The target is a bacterial ArsR family transcriptional regulator: MINKRILDINKALSNATRINILKWLKDPEGNFPPHKDLGHFNDGVCGQNIQIKSGLSQPTISHYLSGMHRAGLLISTRHGKWTYFKRNEKVIKEYLNTLHQEL

The starting antibody Fv, numbered sequentially along each chain: VH: QVQLVQSGAEVKKPGASVKVSCKAFGYTFTNRAIHWVRQAPGQGLEWVGWIFPGTGETNYAQKFQGRVTMTRDTSISTAYMELSRLRSDDTAVYYCARLSSRDSRNSIWGQGTMVTVSS VL: DIQMTQSPSSVSASVGDRVTIACRASESISKYLNWYQQRPGKAPQLLIYAASKLHSGVPSRFSGSGSGTDFTLTINSLQPEDFATYYCQQGGRGHRTFGGGTKLEIK

Modelled complex:
Amino acid sequence: MINKRILDINKALSNATRINILKWLKDPEGNFPPHKDLGHFNDGVCGQNIQIKSGLSQPTISHYLSGMHRAGLLISTRHGKWTYFKRNEKVIKEYLNTLHQEL
Amino acid sequence: QVQLVQSGAEVKKPGASVKVSCKAFGYTFTNRAIHWVRQAPGQGLEWVGWIFPGTGETNYAQKFQGRVTMTRDTSISTAYMELSRLRSDDTAVYYCARLSSRDSRNSIWGQGTMVTVSS
Amino acid sequence: DIQMTQSPSSVSASVGDRVTIACRASESISKYLNWYQQRPGKAPQLLIYAASKLHSGVPSRFSGSGSGTDFTLTINSLQPEDFATYYCQQGGRGHRTFGGGTKLEIK
Repeated sequence: MINKRILDINKALSNATRINILKWLKDPEGNFPPHKDLGHFNDGVCGQNIQIKSGLSQPTISHYLSGMHRAGLLISTRHGKWTYFKRNEKVIKEYLNTLHQEL
Repeated sequence: QVQLVQSGAEVKKPGASVKVSCKAFGYTFTNRAIHWVRQAPGQGLEWVGWIFPGTGETNYAQKFQGRVTMTRDTSISTAYMELSRLRSDDTAVYYCARLSSRDSRNSIWGQGTMVTVSS
Repeated sequence: DIQMTQSPSSVSASVGDRVTIACRASESISKYLNWYQQRPGKAPQLLIYAASKLHSGVPSRFSGSGSGTDFTLTINSLQPEDFATYYCQQGGRGHRTFGGGTKLEIK
């Protein structure tokens, strides 16, 4: 029986750009410029850099990132005025394991 | 193999400009930032800035803001650092490098380019 | 910009000695500190990244420790090839900065 969390993740990933965001965040140094204020990607990538790479509008990417965060796929961290997003590897692993078992 | 190869030594007069090149081999040039670091004779290392070749975005140390320009040509996988209004204390070896705080595979340095500024 | 204070500026030691080099950041940089070795006339080479992780091919006699503002590089059982200059470099902020260097000389 598929639980609500799996369905929420399925809905969040029913979009090519949202899948690509997860793929890009696997290797921040290979997909994004360094941050100007942080010297590292330990807390992920700032939303502005994700928006720039996607080529989509800021409201669209903000909506996507918010939905992915609510589904549990992303962890957000605020440093000053910027929000940084990284993959929630525990949730992604649990999701993939559930799909492997059920499908 | 990953490699950064720099242009040859330069001799300049005060007030001139110099442009040092850094050609990348063995990786996707647009995917990694190139840092520039200099070292005056007998002195320590000094970070100048970085360029991200995929977007052309730059970040410069405050000391060099207004005198340094970093560019790239993605068609030939080459980064450039130009320093203007040269003075004698700009005499240094200039390195291009991939620096990383997380992934040791990204620590590659060019051979260095000696820039001498003398009247 | 974050100031990196490296000490001592020079140290004399003998083959087989243990040497410790310190690096202090003016603000917390978490674990985002690298150590480099530079031989005369050569480009710097990475020894340690993320404060304590050895770069590929670096001998186990090198070790790093620390977090926040205080960091150390330790070289156990010095070898002749270890006589060089060592630099710390912070990557916790967008502007990178280097320590002033420590020249390790044969006694």

All structures and binding effects here are computed predictions that only experiments could confirm.

## Mutant 1

Problem: What does light-chain G92T, in CDR-L3, do to binding?

Solution: The predicted effect is strongly negative. Light-chain G92 forms a backbone-to-backbone hydrogen bond with target G39. Threonine loses it and only grazes target L38, G39, H40 and N42, suggesting that its branched side chain hinders close approach.

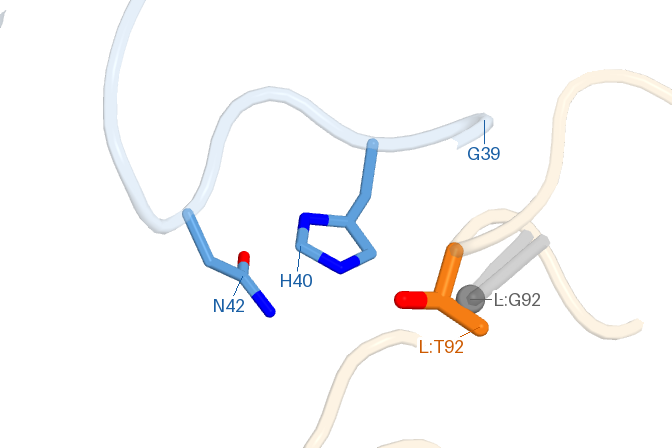
Light-chain G92T near target G39, H40 and N42 (blue), with the old residue (gray) overlaid on the pose of the new (orange). These views use one predicted model apiece and draw its polar contacts as dashes; the text counts only contacts that most of the models share.

## Mutant 2

Problem: How does heavy-chain W50F, in CDR-H2, fare?

Solution: It is predicted to be highly deleterious. Tryptophan rests against target P33 and P34, whereas the mutant cannot be placed reliably. Prolines stack well on aromatic faces, and the smaller ring may cover this pair poorly.

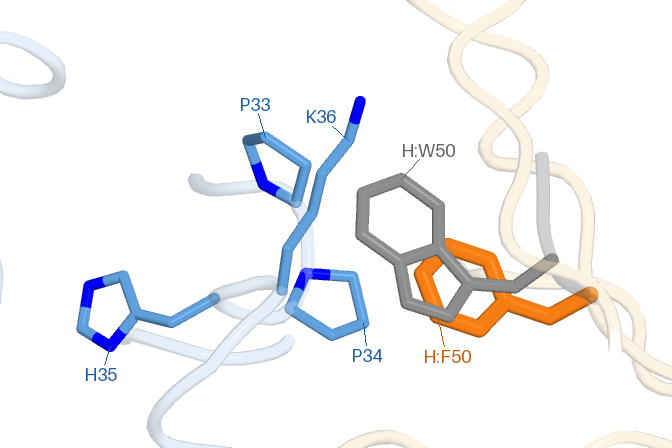
Heavy-chain W50F beside target P33, P34, H35 and K36.

## Mutant 3

Problem: What follows from light-chain R93L, in CDR-L3?

Solution: A large negative effect is predicted. Arginine only brushes target D37 to G39, while leucine makes a backbone hydrogen bond with target L38. Heavy-chain E57 also gains a salt bridge to target K36, and heavy-chain R102 a hydrogen bond to the target F41 backbone. These gains do not explain the result.

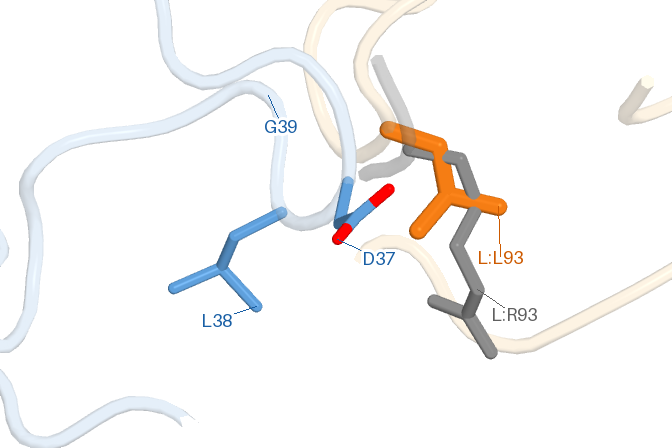
Light-chain R93L with target D37, L38 and G39.

## Mutant 4

Problem: Heavy-chain F52R puts a charge in CDR-H2. What happens?

Solution: The edit is predicted to be strongly deleterious. Phenylalanine lies against target F32 and P33, but arginine yields no dependable binding geometry. A flexible, charged side chain probably suits this nonpolar patch poorly.

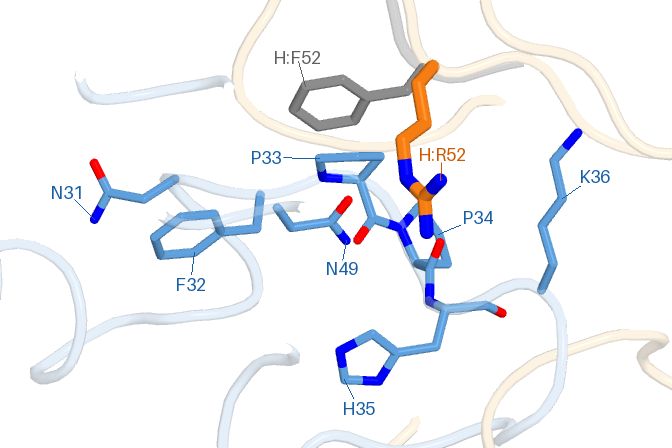
Heavy-chain F52R overlaid on the parent pose, near target N31 to K36.

## Mutant 5

Problem: What is the effect of heavy-chain S100T, in CDR-H3?

Solution: It is predicted to be neutral, and the parent sequence stays. Serine's hydrogen bond to target E29 gives way to a marginal contact, so that bond seems to contribute little.

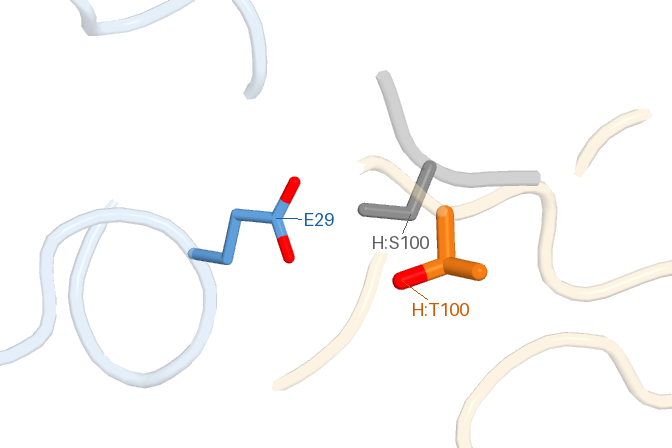
Heavy-chain S100T beside target E29.

## Mutant 6

Problem: How do heavy-chain N31S and A33I (CDR-H1), heavy-chain N59W (CDR-H2) and light-chain G91H (CDR-L3) act together?

Solution: Their predicted effect is strongly negative. In the parent, heavy-chain A33 and N59 sit against target P34 and K36, respectively. Heavy-chain N31 skims target E29 to N31, and light-chain G91 skims target G39 and H40. The mutant has no reliable placement. Three edits add bulk, so crowding is plausible, but none can be blamed individually.

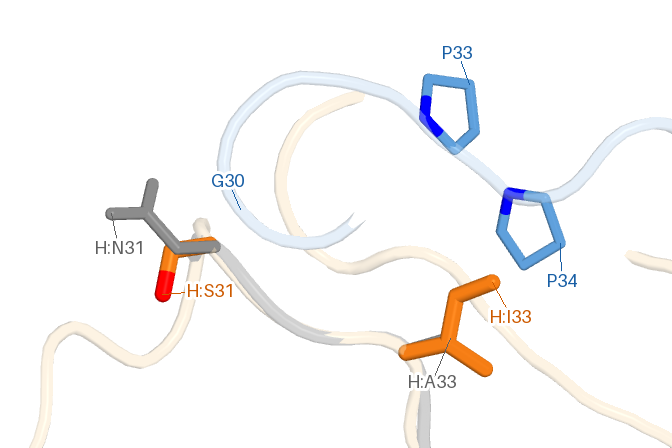
Heavy-chain N31S and A33I overlaid on the parent pose, with target G30, P33 and P34.

## Mutant 7

Problem: Light-chain G94Q adds a side chain to CDR-L3. With what result?

Solution: The prediction is highly deleterious. Glycine lightly contacts target H35 to G39, and with glutamine the complex becomes uncertain. There may be too little room, or the antibody loop may need glycine's backbone freedom.

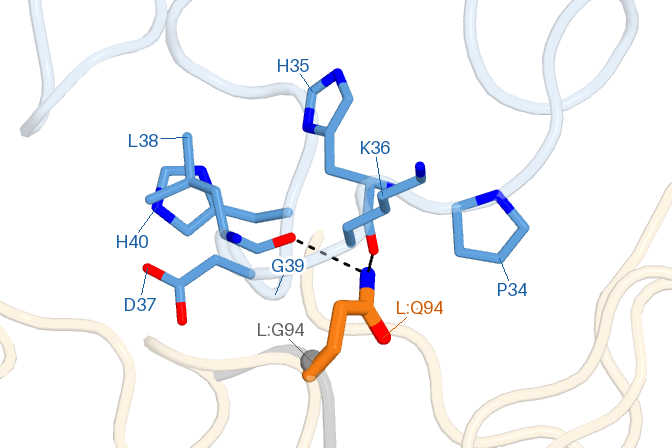
Light-chain G94Q alongside target P34 to H40.

## Mutant 8

Problem: How does heavy-chain F52M compare with the parent sequence?

Solution: Its predicted effect is strongly negative. The ring that meets target F32 and P33 is gone, and no trustworthy pose emerges. Methionine is also nonpolar, so hydrophobicity alone appears insufficient.

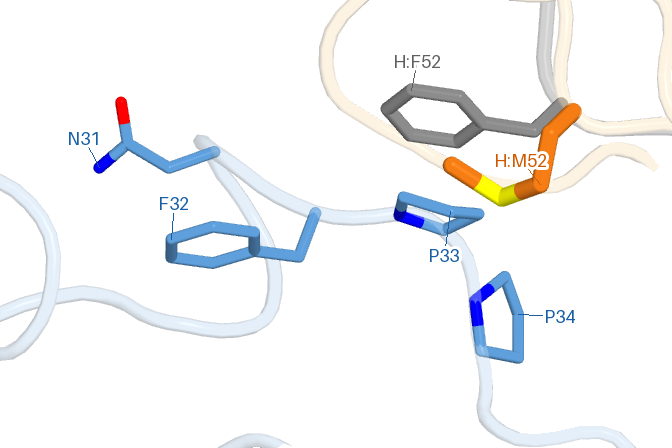
Heavy-chain F52M overlaid on the parent pose, with target N31 to P34.

## Mutant 9

Problem: What does heavy-chain F52W do at the same position?

Solution: It is predicted to be beneficial and enters the parent sequence. Tryptophan keeps the contacts with target F32 and P33 and reaches target N31, while heavy-chain E57 gains a salt bridge to target K36. Taken with arginine and methionine, this suggests a preference for a broad aromatic face.

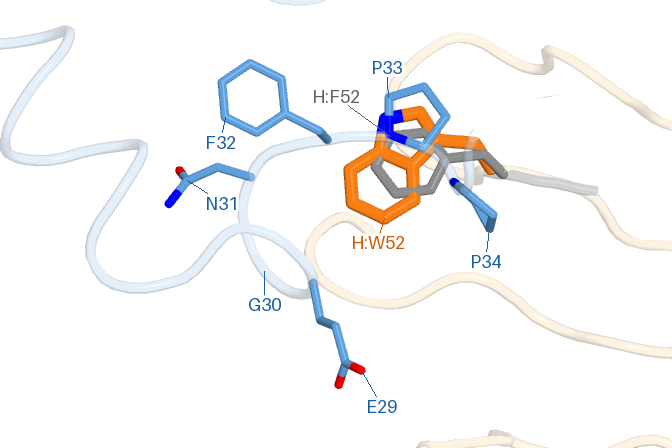
Heavy-chain F52W beside target E29 to P34.

## Mutant 10

Problem: What comes of light-chain R96L, in CDR-L3?

Solution: The predicted effect is negative. Arginine lies against target G39 and hydrogen-bonds to its backbone. Leucine, shorter and without a side-chain donor, makes no lasting contact. Heavy-chain N31 also loses contact with target G30, and light-chain G94 loses its backbone hydrogen bond with target D37.

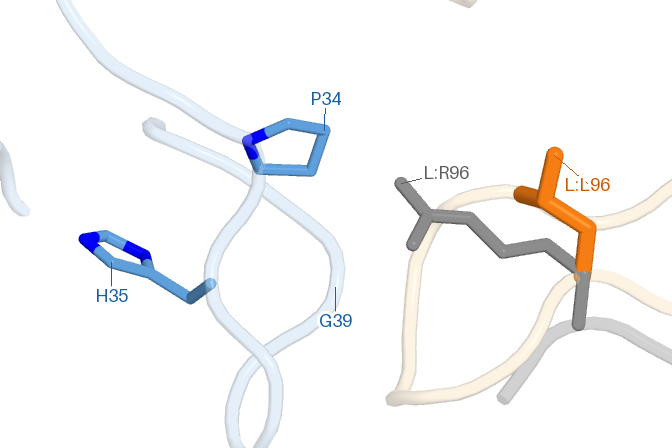
Light-chain R96L with target P34, H35 and G39.

## Mutant 11

Problem: Heavy-chain W50I makes this CDR-H2 position aliphatic. How does it fare?

Solution: A strongly deleterious effect is predicted. Tryptophan contacts target P33, P34 and K36 in the current parent, while isoleucine leaves the binding mode unresolved. As with phenylalanine, a smaller hydrophobic group seems unable to replace the indole.

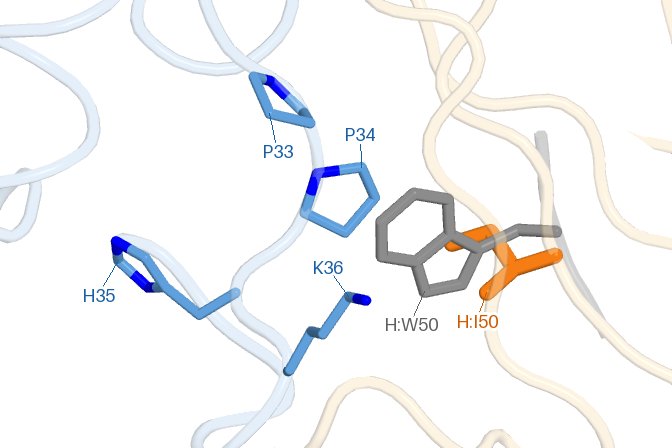
Heavy-chain W50I overlaid on the parent pose, with target P33 to K36.

## Mutant 12

Problem: What is the effect of light-chain G91N, in CDR-L3?

Solution: The predicted effect is positive, and the edit joins the parent sequence. Asparagine retains glycine's backbone hydrogen bond with target G39, nestles against that residue and adds a side-chain hydrogen bond to its backbone. Another backbone bond to target G39 shifts from light-chain G92 to light-chain R93. A small amide probably suits the accessible backbone of this target glycine.

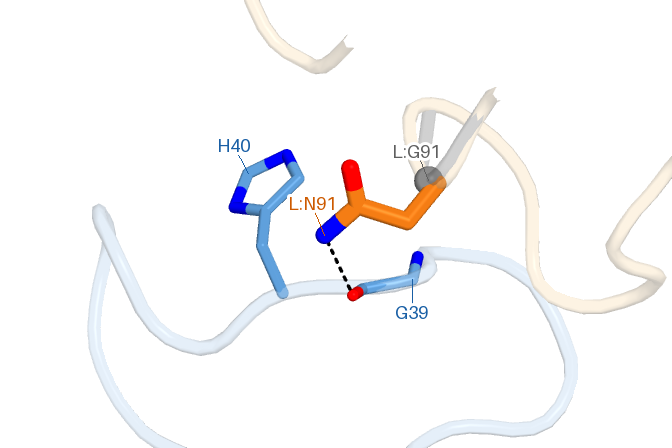
Light-chain G91N beside target G39 and H40.

## Mutant 13

Problem: What happens when heavy-chain G54D (CDR-H2), heavy-chain L99T and S101G (CDR-H3) and light-chain H95Q (CDR-L3) are combined?

Solution: The set is predicted to be beneficial, and all four edits enter the parent sequence. None of the three heavy-chain positions has a steady target contact beforehand. Now heavy-chain G101 hydrogen-bonds through its backbone to target E29, heavy-chain T99 grazes that glutamate, and heavy-chain D54 still has no steady partner. Light-chain position 95 brushes target K36 both before and after.

Heavy-chain W52 gains contacts with target G30 and P34, and heavy-chain N59 with target K36. Backbone hydrogen bonds are lost from heavy-chain T58 to target K36 and from light-chain R93 to target G39. Glycine may help CDR-H3 settle against the target, but no edit's contribution is isolated.

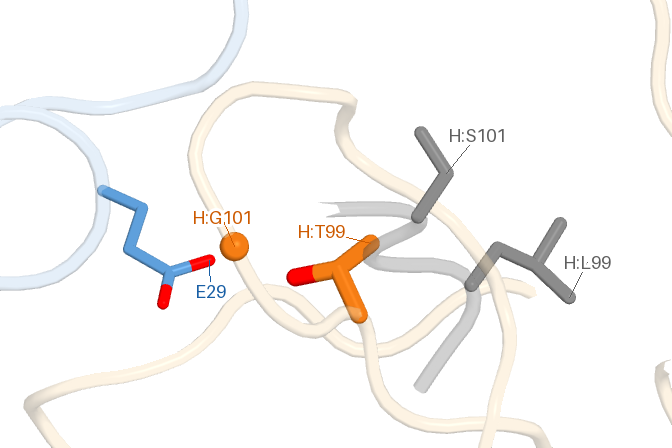
Heavy-chain S101G and L99T near target E29, with the old binder overlaid on the new pose.

## Mutant 14

Problem: Heavy-chain R32N removes a charge from CDR-H1. What follows?

Solution: This mutant is predicted to be highly deleterious. In the current parent, arginine lies along target E29 and forms a salt bridge with it. Asparagine gives no reliable complex, plausibly because it lacks both the reach and the charge.

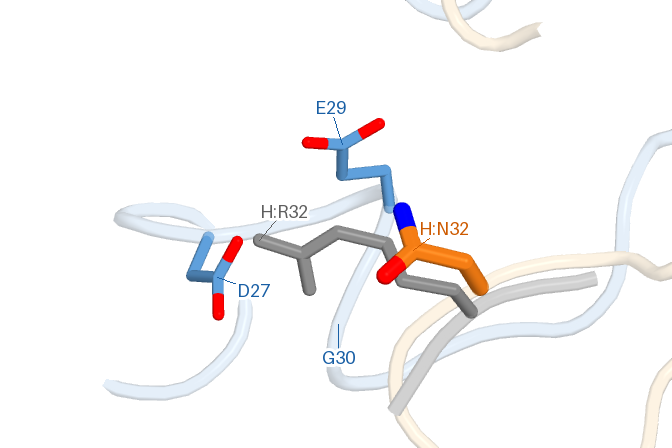
Heavy-chain R32N overlaid on the parent pose, with target D27, E29 and G30.

## Mutant 15

Problem: What does an acidic residue do in heavy-chain S100D?

Solution: The predicted effect is negligible, so the parent sequence is kept. Serine by now only skims target E29, and aspartate has no stable contact, while heavy-chain W50 gains one with target K36. Like the threonine mutant, this suggests that little depends on this side chain.

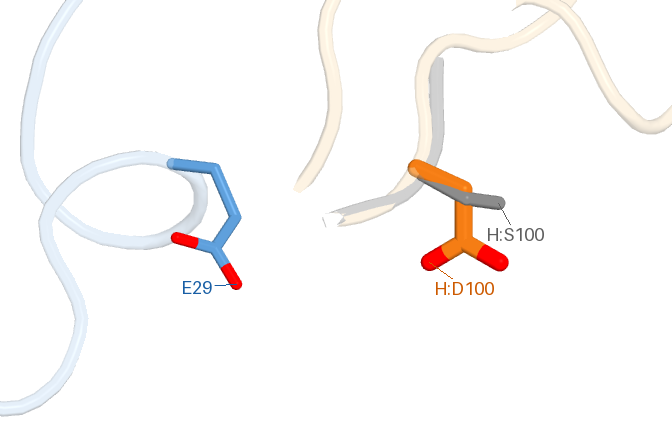
Heavy-chain S100D near target E29.

## Mutant 16

Problem: How does light-chain Y32N, in CDR-L1, fare?

Solution: It is predicted to be neutral and is not carried forward. Tyrosine rests on target H40 and N42; asparagine keeps the first contact and hydrogen-bonds to the second residue. Heavy-chain T58 regains its backbone bond to target K36. Packing is lost between heavy-chain R32 and target E29 and between heavy-chain W52 and target P34, as is the backbone-to-backbone bond between heavy-chain R102 and target F41. The gains and losses may offset each other.

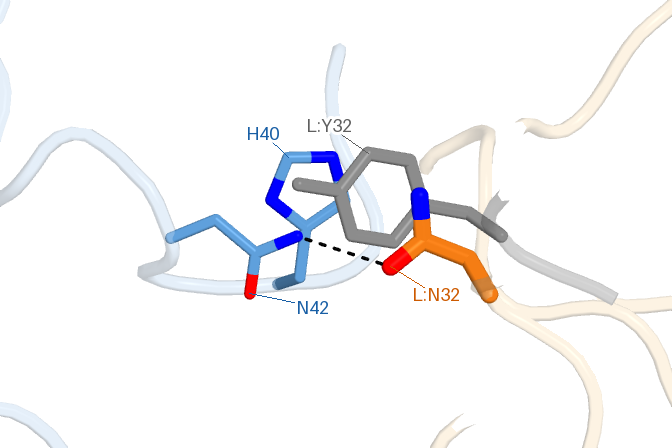
Light-chain Y32N beside target H40 and N42.

## What the predictions favor

Mutant 13 is the best design overall, with predicted binding far better than the start. It carries heavy-chain F52W, G54D, L99T and S101G, and light-chain G91N and H95Q.

Its sequence: VH: QVQLVQSGAEVKKPGASVKVSCKAFGYTFTNRAIHWVRQAPGQGLEWVGWIWPDTGETNYAQKFQGRVTMTRDTSISTAYMELSRLRSDDTAVYYCARTSGRDSRNSIWGQGTMVTVSS VL: DIQMTQSPSSVSASVGDRVTIACRASESISKYLNWYQQRPGKAPQLLIYAASKLHSGVPSRFSGSGSGTDFTLTINSLQPEDFATYYCQQNGRGQRTFGGGTKLEIK

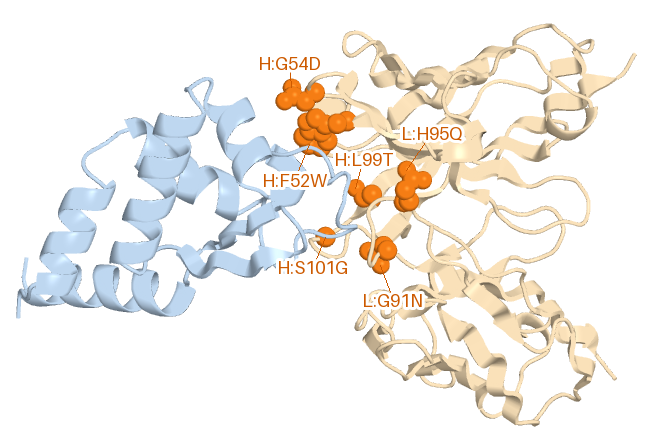
The final complex, with the target pale blue, the binder pale orange and side chains that differ from the start as orange spheres.

The predictions favor broad aromatic faces over target F32, P33 and P34. Tryptophan is the best residue tried at both heavy-chain 50 and 52, and smaller or nonaromatic replacements are disfavored. Complementary charges flank this patch: heavy-chain R32 pairs with target E29 and appears to need a long, basic side chain, while heavy-chain E57, never varied, pairs with target K36.

Along target D37 to G39, the models favor hydrogen bonds to the backbone, supplied by light-chain N91, G94 and R96. They favor keeping glycine at light-chain 92 and 94, and avoiding leucine in place of the arginines at light-chain 93 and 96. Heavy-chain 100 and light-chain 32 appear more forgiving, accepting the small polar replacements tried with little predicted change.